Biochemist: Which surface does this 90-residue minibinder cover on its target, an ACB domain-containing protein from flowering plants (Mesangiospermae)?

The target sequence, possibly one domain of the protein, is: MGLKEEFEEHAEKAKTLPENTSNENKLILYGLYKQATVGPVNTARPGMFNMKDRAKWDAWKAVEGKSKDEAMSDYITKVKQLLEEAAAN

The starting binder is: SFYMMIPVRELLSFDPDQILRFMREYARLSEERKRNFLRALANFFLEHPDFYRRFLKKIRRVSRRFRDDAVREFLRDFFAALKREGLLNQ

Modelled complex:
Amino acid sequence: MGLKEEFEEHAEKAKTLPENTSNENKLILYGLYKQATVGPVNTARPGMFNMKDRAKWDAWKAVEGKSKDEAMSDYITKVKQLLEEAAAN
Amino acid sequence: SFYMMIPVRELLSFDPDQILRFMREYARLSEERKRNFLRALANFFLEHPDFYRRFLKKIRRVSRRFRDDAVREFLRDFFAALKREGLLNQ
């Protein structure tokens, strides 16, 4: 299985994460997903009153130094970790 | 309230003119966006009383320095939101 196929598989698996998954972890996954699929941030930072969108953009900005392949690999690893933690509960 | 840490840290770094500009921008928001922002801000201050105290000092300075309808509107809405969320209602 290639990296992109495994990434897409884990993007589907991430939909099964519990509703109580922390906002911090949700933002980490979002940032890695955007870096993996789009690359570095390519939009202006949202304004202060768009708080959730701003946090999402900041999470994407935080990983801008990763290649798309690094972001895919890190995304896969993070989804596996979160699914394992959810299963242990 | 989770999403408020960075905006609050930014607001606390602002000088009085920047706070006035922030209050004027707030005044131009839709009523729904005003309510959503102030609810999030009030809930953040419930969880972070040190940040609340620092923010109060800043808006007090702005209130004393500027005679502006946006300042009066923000203060009215802000304290009403604090009452609704239980921070000021005893």

Structural biologist: It covers a target loop bearing Arg45, Met48, Phe49 and Asn50, the adjoining helix with Met51, Lys52, Arg54 and Ala55, and a helical patch of Asn23, Glu24 and Leu27. All structures and binding changes here are computed predictions, unconfirmed by measurement. Each trial is built on and compared with the best design so far, the reference.

Biochemist: What does Glu25→Lys + Phe37→Val do to the binder?

Structural biologist: It underperforms badly in silico. Both original side chains rest against target Phe49, and Phe37 also meets target Met51. The variant cannot be placed reliably, so lost hydrophobic packing is only a possible cause.

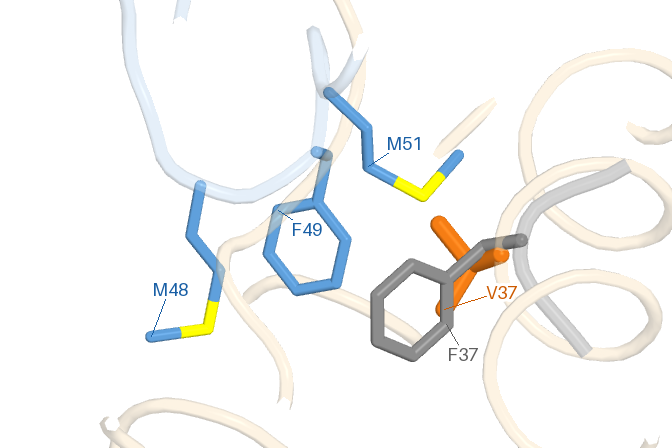
Phe37→Val overlaid on the earlier pose near target Met48, Phe49 and Met51, with the old side chain gray, the new orange and target residues blue. In every panel, a dashed line is a polar contact in that particular model; the discussion ignores those that don't recur across predictions.

Biochemist: And Tyr3→Trp + Leu29→Asp?

Structural biologist: This also heavily underperforms, with no dependable binding geometry. Tyr3 lies against target Met51, Lys52 and Ala55, and Leu29 against target Phe49. A larger ring may crowd the first site, or a carboxylate may suit the second poorly.

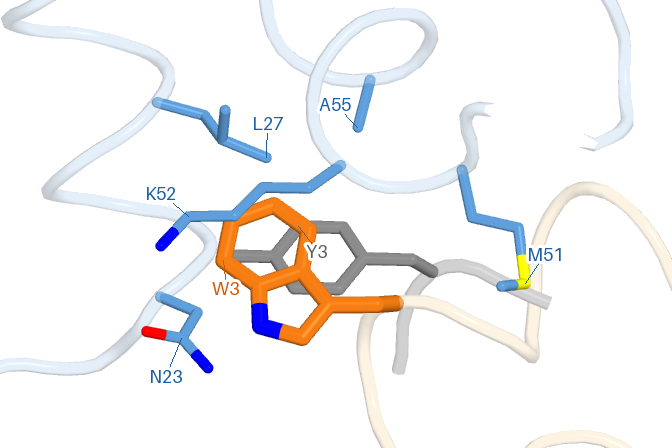
Tyr3→Trp near target Met51, Lys52 and Ala55.

Biochemist: What about Leu11→Met + Arg33→Ser?

Structural biologist: It roughly ties with the reference and is not kept. Methionine preserves leucine's contact with target Met48, while serine loses arginine's hydrogen bond to target Asn50, suggesting that bond is dispensable here.

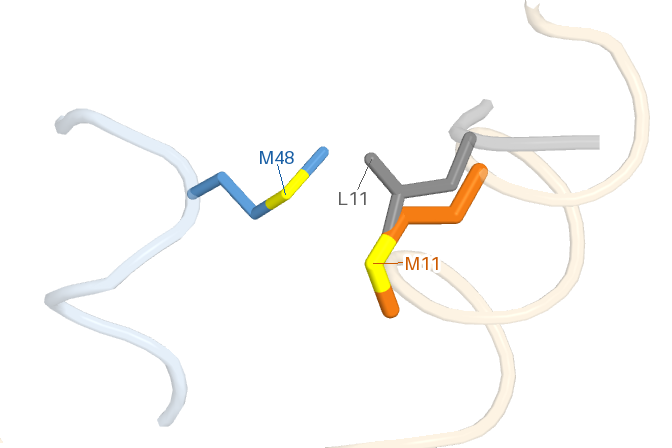
Leu11→Met beside target Met48.

Biochemist: How does Phe2→Thr + Phe14→Tyr fare?

Structural biologist: In silico, it underperforms. Phe2 spans target Asn23, Glu24 and Leu27, and Phe14 touches target Met48. The new contacts are uncertain, but threonine may be too small to replace a ring.

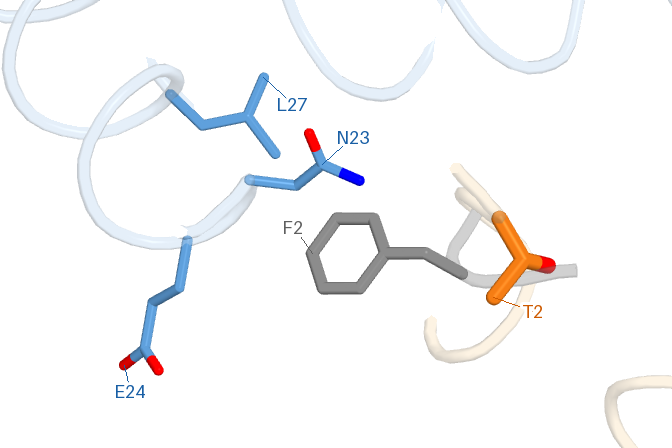
Phe2→Thr near target Asn23, Glu24 and Leu27.

Biochemist: And Ser1→Asp + Phe2→Glu?

Structural biologist: That pair underperforms too, leaving the binder's placement unclear. Ser1 has no stable contact to lose. Replacing Phe2 removes a ring and introduces negative charge near target Glu24, which could repel it.

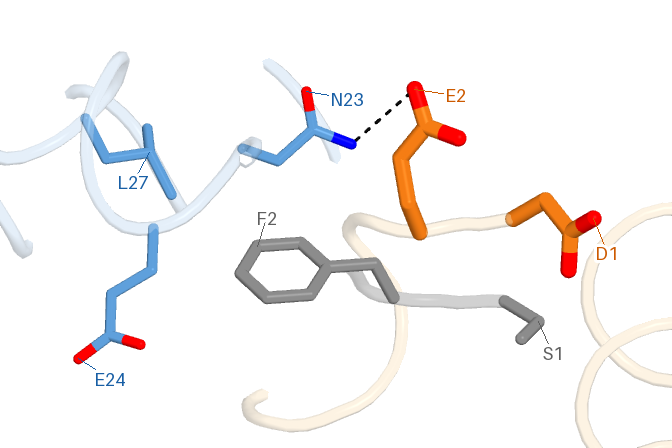
Ser1→Asp + Phe2→Glu with target Asn23, Glu24 and Leu27.

Biochemist: What comes of Phe14→Tyr + Ala40→Gln?

Structural biologist: It outperforms the start in silico and becomes the reference. Tyr14 keeps the packing against target Met48, while Gln40 only grazes target Met51, where alanine sat snugly. Both add polar groups, but these contacts do not explain the gain.

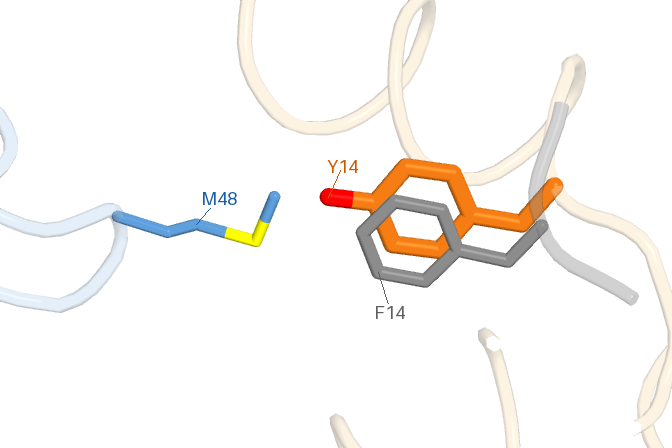
Phe14→Tyr beside target Met48.

Biochemist: From there, Phe2→Leu + Glu10→Gln?

Structural biologist: The variant underperforms by a wide margin and has no trustworthy pose. Glu10 forms salt bridges with target Arg45 and Arg54, which neutral glutamine cannot do. Leucine may also cover less of the patch under Phe2.

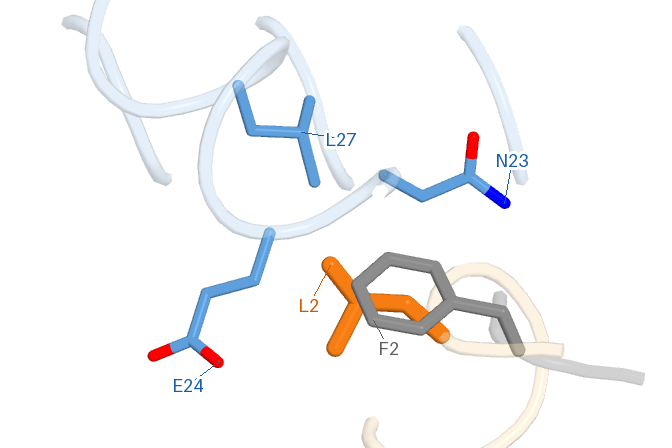
Phe2→Leu near target Asn23, Glu24 and Leu27.

Biochemist: What about Tyr3→Gln + Gln40→Trp?

Structural biologist: It greatly underperforms, and its contacts are unresolved. Losing Tyr3's ring may uncover the target helix, and tryptophan may be too bulky where Gln40 brushes target Met51.

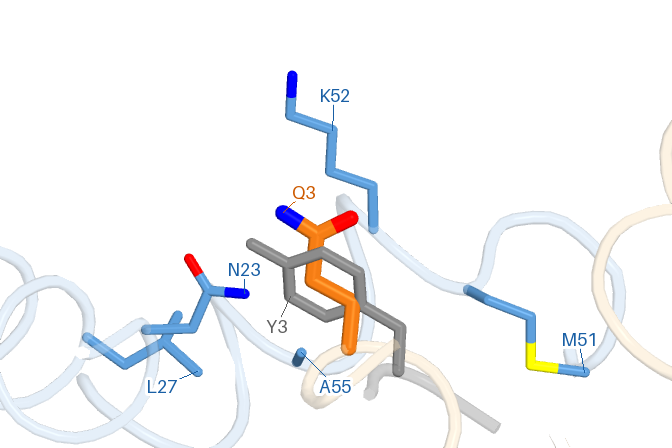
Tyr3→Gln near target Met51, Lys52 and Ala55.

Biochemist: And Gln18→Glu + Phe37→Ile?

Structural biologist: In silico this underperforms severely, without a reliable placement. Gln18 makes no lasting target contact, while Phe37 bridges target Phe49 and Met51. Isoleucine might leave a gap, though the added charge could matter too.

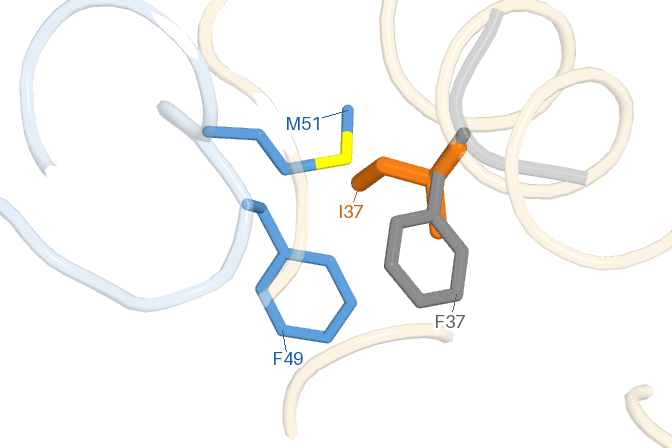
Phe37→Ile overlaid on the earlier pose near target Phe49 and Met51.

Biochemist: How about Leu11→Glu + Gln40→Tyr?

Structural biologist: The pair strongly underperforms, with no convincing pose. Leu11 lies against target Met48, where burying a charge would probably be costly. Tyrosine may also fit poorly beside target Met51.

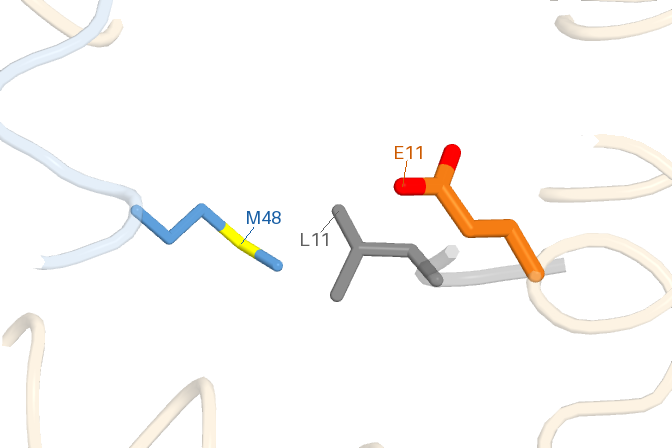
Leu11→Glu overlaid on the earlier pose beside target Met48.

Biochemist: What happens with Pro7→Phe + Phe37→Ile?

Structural biologist: It far outperforms the reference in silico, and both mutations carry forward. Pro7 touches only target Met48, whereas Phe7 reaches Met48, Phe49 and Met51. Ile37 keeps target Phe49 but gives up Met51, and binder Arg33 gains a hydrogen bond to the Phe49 backbone.

Since Phe37→Ile also appears in a losing pair, the new ring plausibly fills space that isoleucine leaves open. Removing proline may steady the binder's first helix as well, but neither mutation is tested alone.

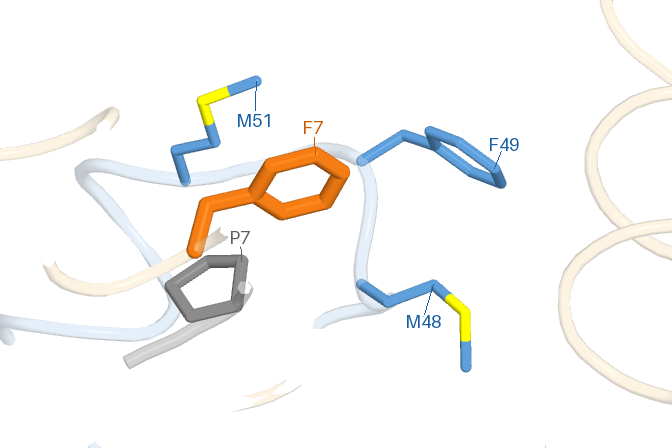
Pro7→Phe with target Met48, Phe49 and Met51.

Biochemist: Then Phe2→Arg + Phe7→Glu?

Structural biologist: That underperforms sharply, and no clear arrangement emerges. Charges replace the rings facing target Leu27 and the Met48, Phe49 and Met51 cluster, probably a poor match for those nonpolar surfaces.

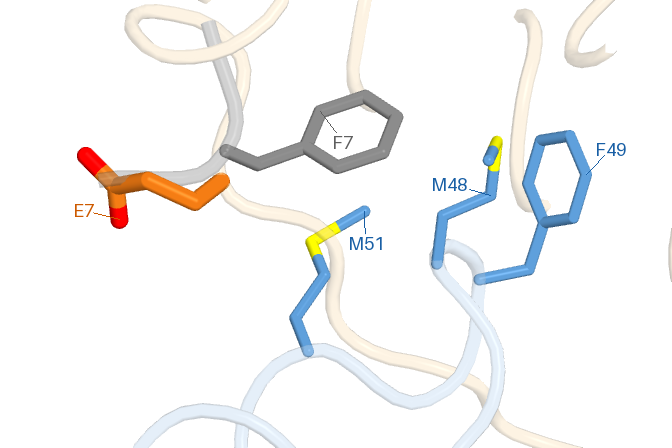
Phe7→Glu overlaid on the earlier pose near target Met48, Phe49 and Met51.

Biochemist: And Phe2→Tyr + Tyr3→Gln?

Structural biologist: It underperforms by a lot. Tyr2 retains phenylalanine's contacts, but Gln3 holds only target Met51, losing Lys52 and Ala55. That points toward the missing ring at position 3.

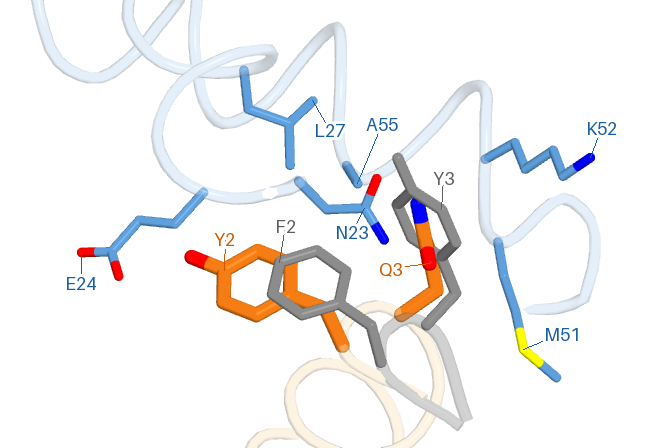
Phe2→Tyr + Tyr3→Gln with target Asn23, Glu24, Leu27, Met51, Lys52 and Ala55.

Biochemist: What does Tyr3→Phe + Phe7→Tyr give?

Structural biologist: A design that underperforms in silico. Phe3 trades target Met51 for Asn23 and Leu27. Tyr7 gains a hydrogen bond to the target Met48 backbone but loses Phe49, so the bond may not repay the lost packing.

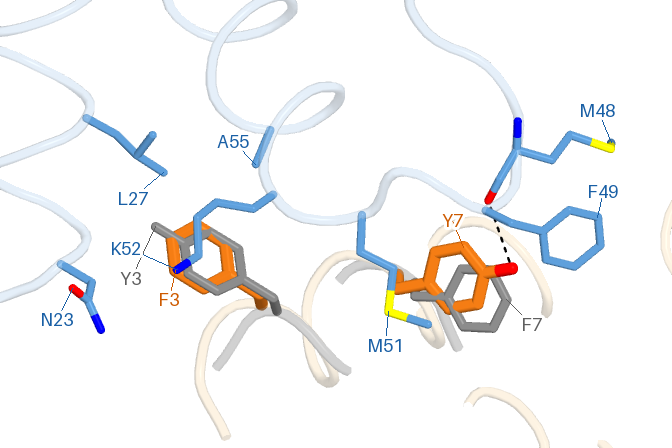
Tyr3→Phe + Phe7→Tyr with target Asn23, Leu27, Met48, Phe49 and Met51.

Biochemist: How does Met4→Gln + Leu29→Phe do?

Structural biologist: It underperforms the reference. Phe29 still meets target Phe49, but Gln4 hardly reaches methionine's partner, target Met51, and binder Tyr3 loses that contact too. Poorer coverage of Met51 is a likely cause.

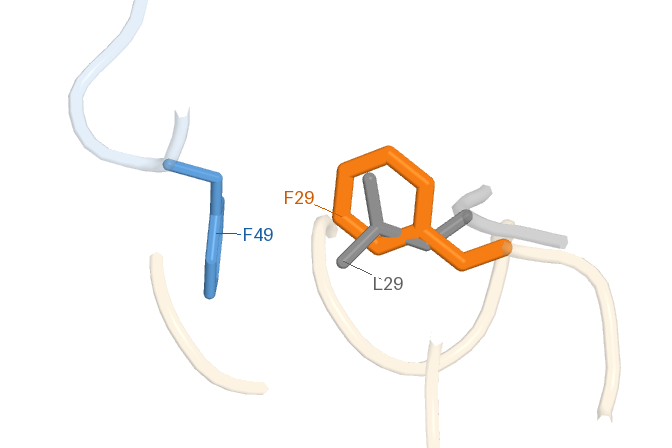
Leu29→Phe beside target Phe49.

Biochemist: And Tyr3→Arg + Ile37→Thr?

Structural biologist: This trial underperforms drastically, and the binder shifts. Thr37 stays on target Phe49, but Arg3 keeps none of tyrosine's contacts. Binder Phe2 loses target Asn23 and Leu27, and binder Met4 loses target Met51. A new contact between Glu10 and target Met48 apparently cannot compensate.

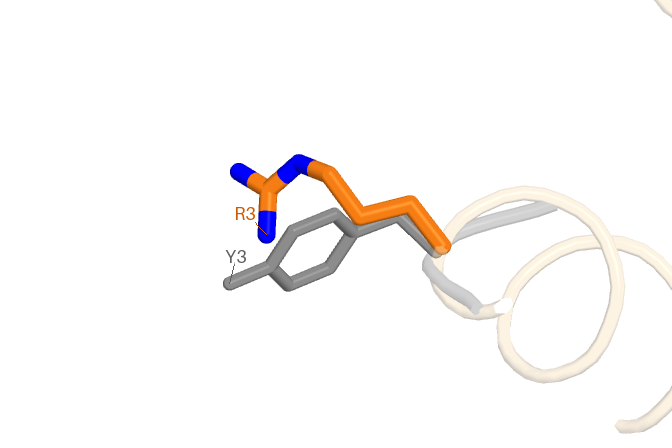
Tyr3→Arg, with the old binder overlaid on the new pose.

Biochemist: What about Arg21→Leu + Leu29→Arg?

Structural biologist: It comes out about level, so the reference stands. Position 21 has no persistent target contact either way. Arg29 packs against target Phe49 as leucine does, perhaps through the nonpolar stretch of its side chain.

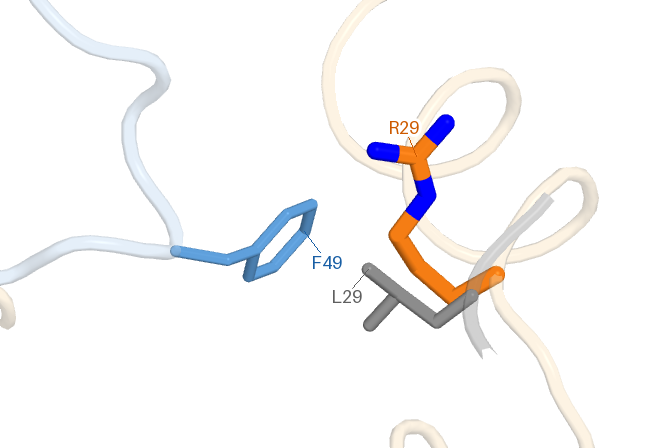
Leu29→Arg beside target Phe49.

Biochemist: And Phe2→Leu + Arg21→Asn?

Structural biologist: In silico, the pair underperforms. Leu2 keeps target Asn23 and Glu24 but misses Leu27. With position 21 still off the interface, leucine's shorter reach is the likelier explanation.

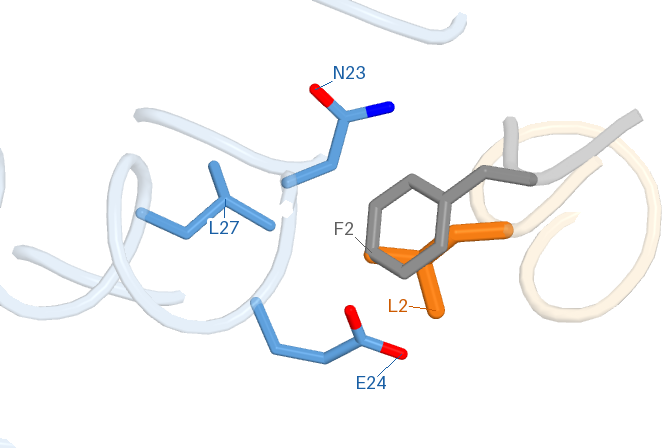
Phe2→Leu near target Asn23, Glu24 and Leu27.

Biochemist: How does Leu11→Ala + Phe22→Met fare?

Structural biologist: It outperforms in silico and becomes the reference. Leu11 has no stable target contact by this stage, and Ala11 just skims target Met48. Met22 retains phenylalanine's contacts with target Met48 and Phe49, while binder Glu25 gains packing on target Gly47 and a hydrogen bond to the Met48 backbone. The smaller side chains may together let the target loop settle closer.

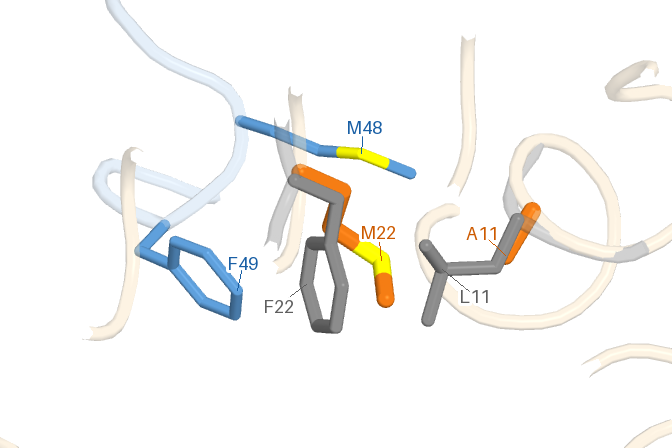
Leu11→Ala + Phe22→Met with target Met48 and Phe49.

Biochemist: Which design is best overall?

Structural biologist: That one, which far outperforms the start in silico and has a confidently predicted interface. It carries Pro7→Phe + Leu11→Ala + Phe14→Tyr + Phe22→Met + Phe37→Ile + Ala40→Gln.

Its sequence is: SFYMMIFVREALSYDPDQILRMMREYARLSEERKRNILRQLANFFLEHPDFYRRFLKKIRRVSRRFRDDAVREFLRDFFAALKREGLLNQ

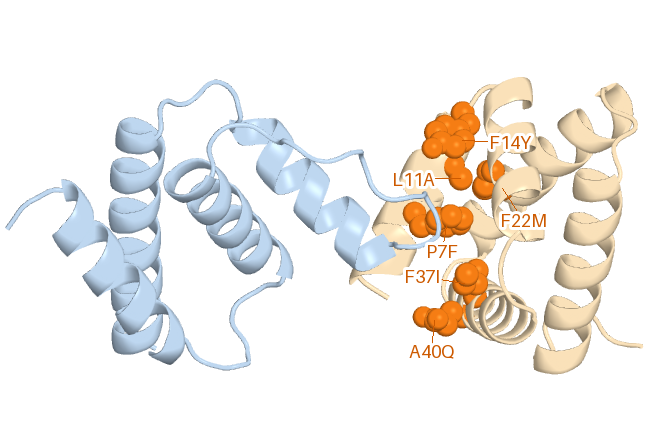
The final complex, with the target pale blue, the binder pale orange and side chains that differ from the start as orange spheres.

Biochemist: So what does this target want from a binder?

Structural biologist: The predictions favor a hydrophobic cradle around target Met48, Phe49 and Met51. Binder Phe7 touches all three, supported by Met4, Met22, Tyr26, Leu29 and Ile37. Alongside, they favor aromatic rings at binder positions 2 and 3, with phenylalanine reaching target Leu27 and tyrosine covering target Met51, Lys52 and Ala55.

Polar contacts complete the modelled interface. Acidic Glu10 pairs with target Arg45 and Arg54, Tyr14 hydrogen-bonds to target Arg54, and binder Glu25 and Arg33 hold the target loop's backbone.

Because the mutations come in pairs, individual preferences remain inferences. Position 29 seems to accept arginine, and position 11 methionine or alanine. The predictions argue against losing the rings at 2 and 3, placing polar groups at 4 or 7, adding large aromatics at 40, and introducing carboxylates at 7, 11 or 29, beside the target's hydrophobic loop.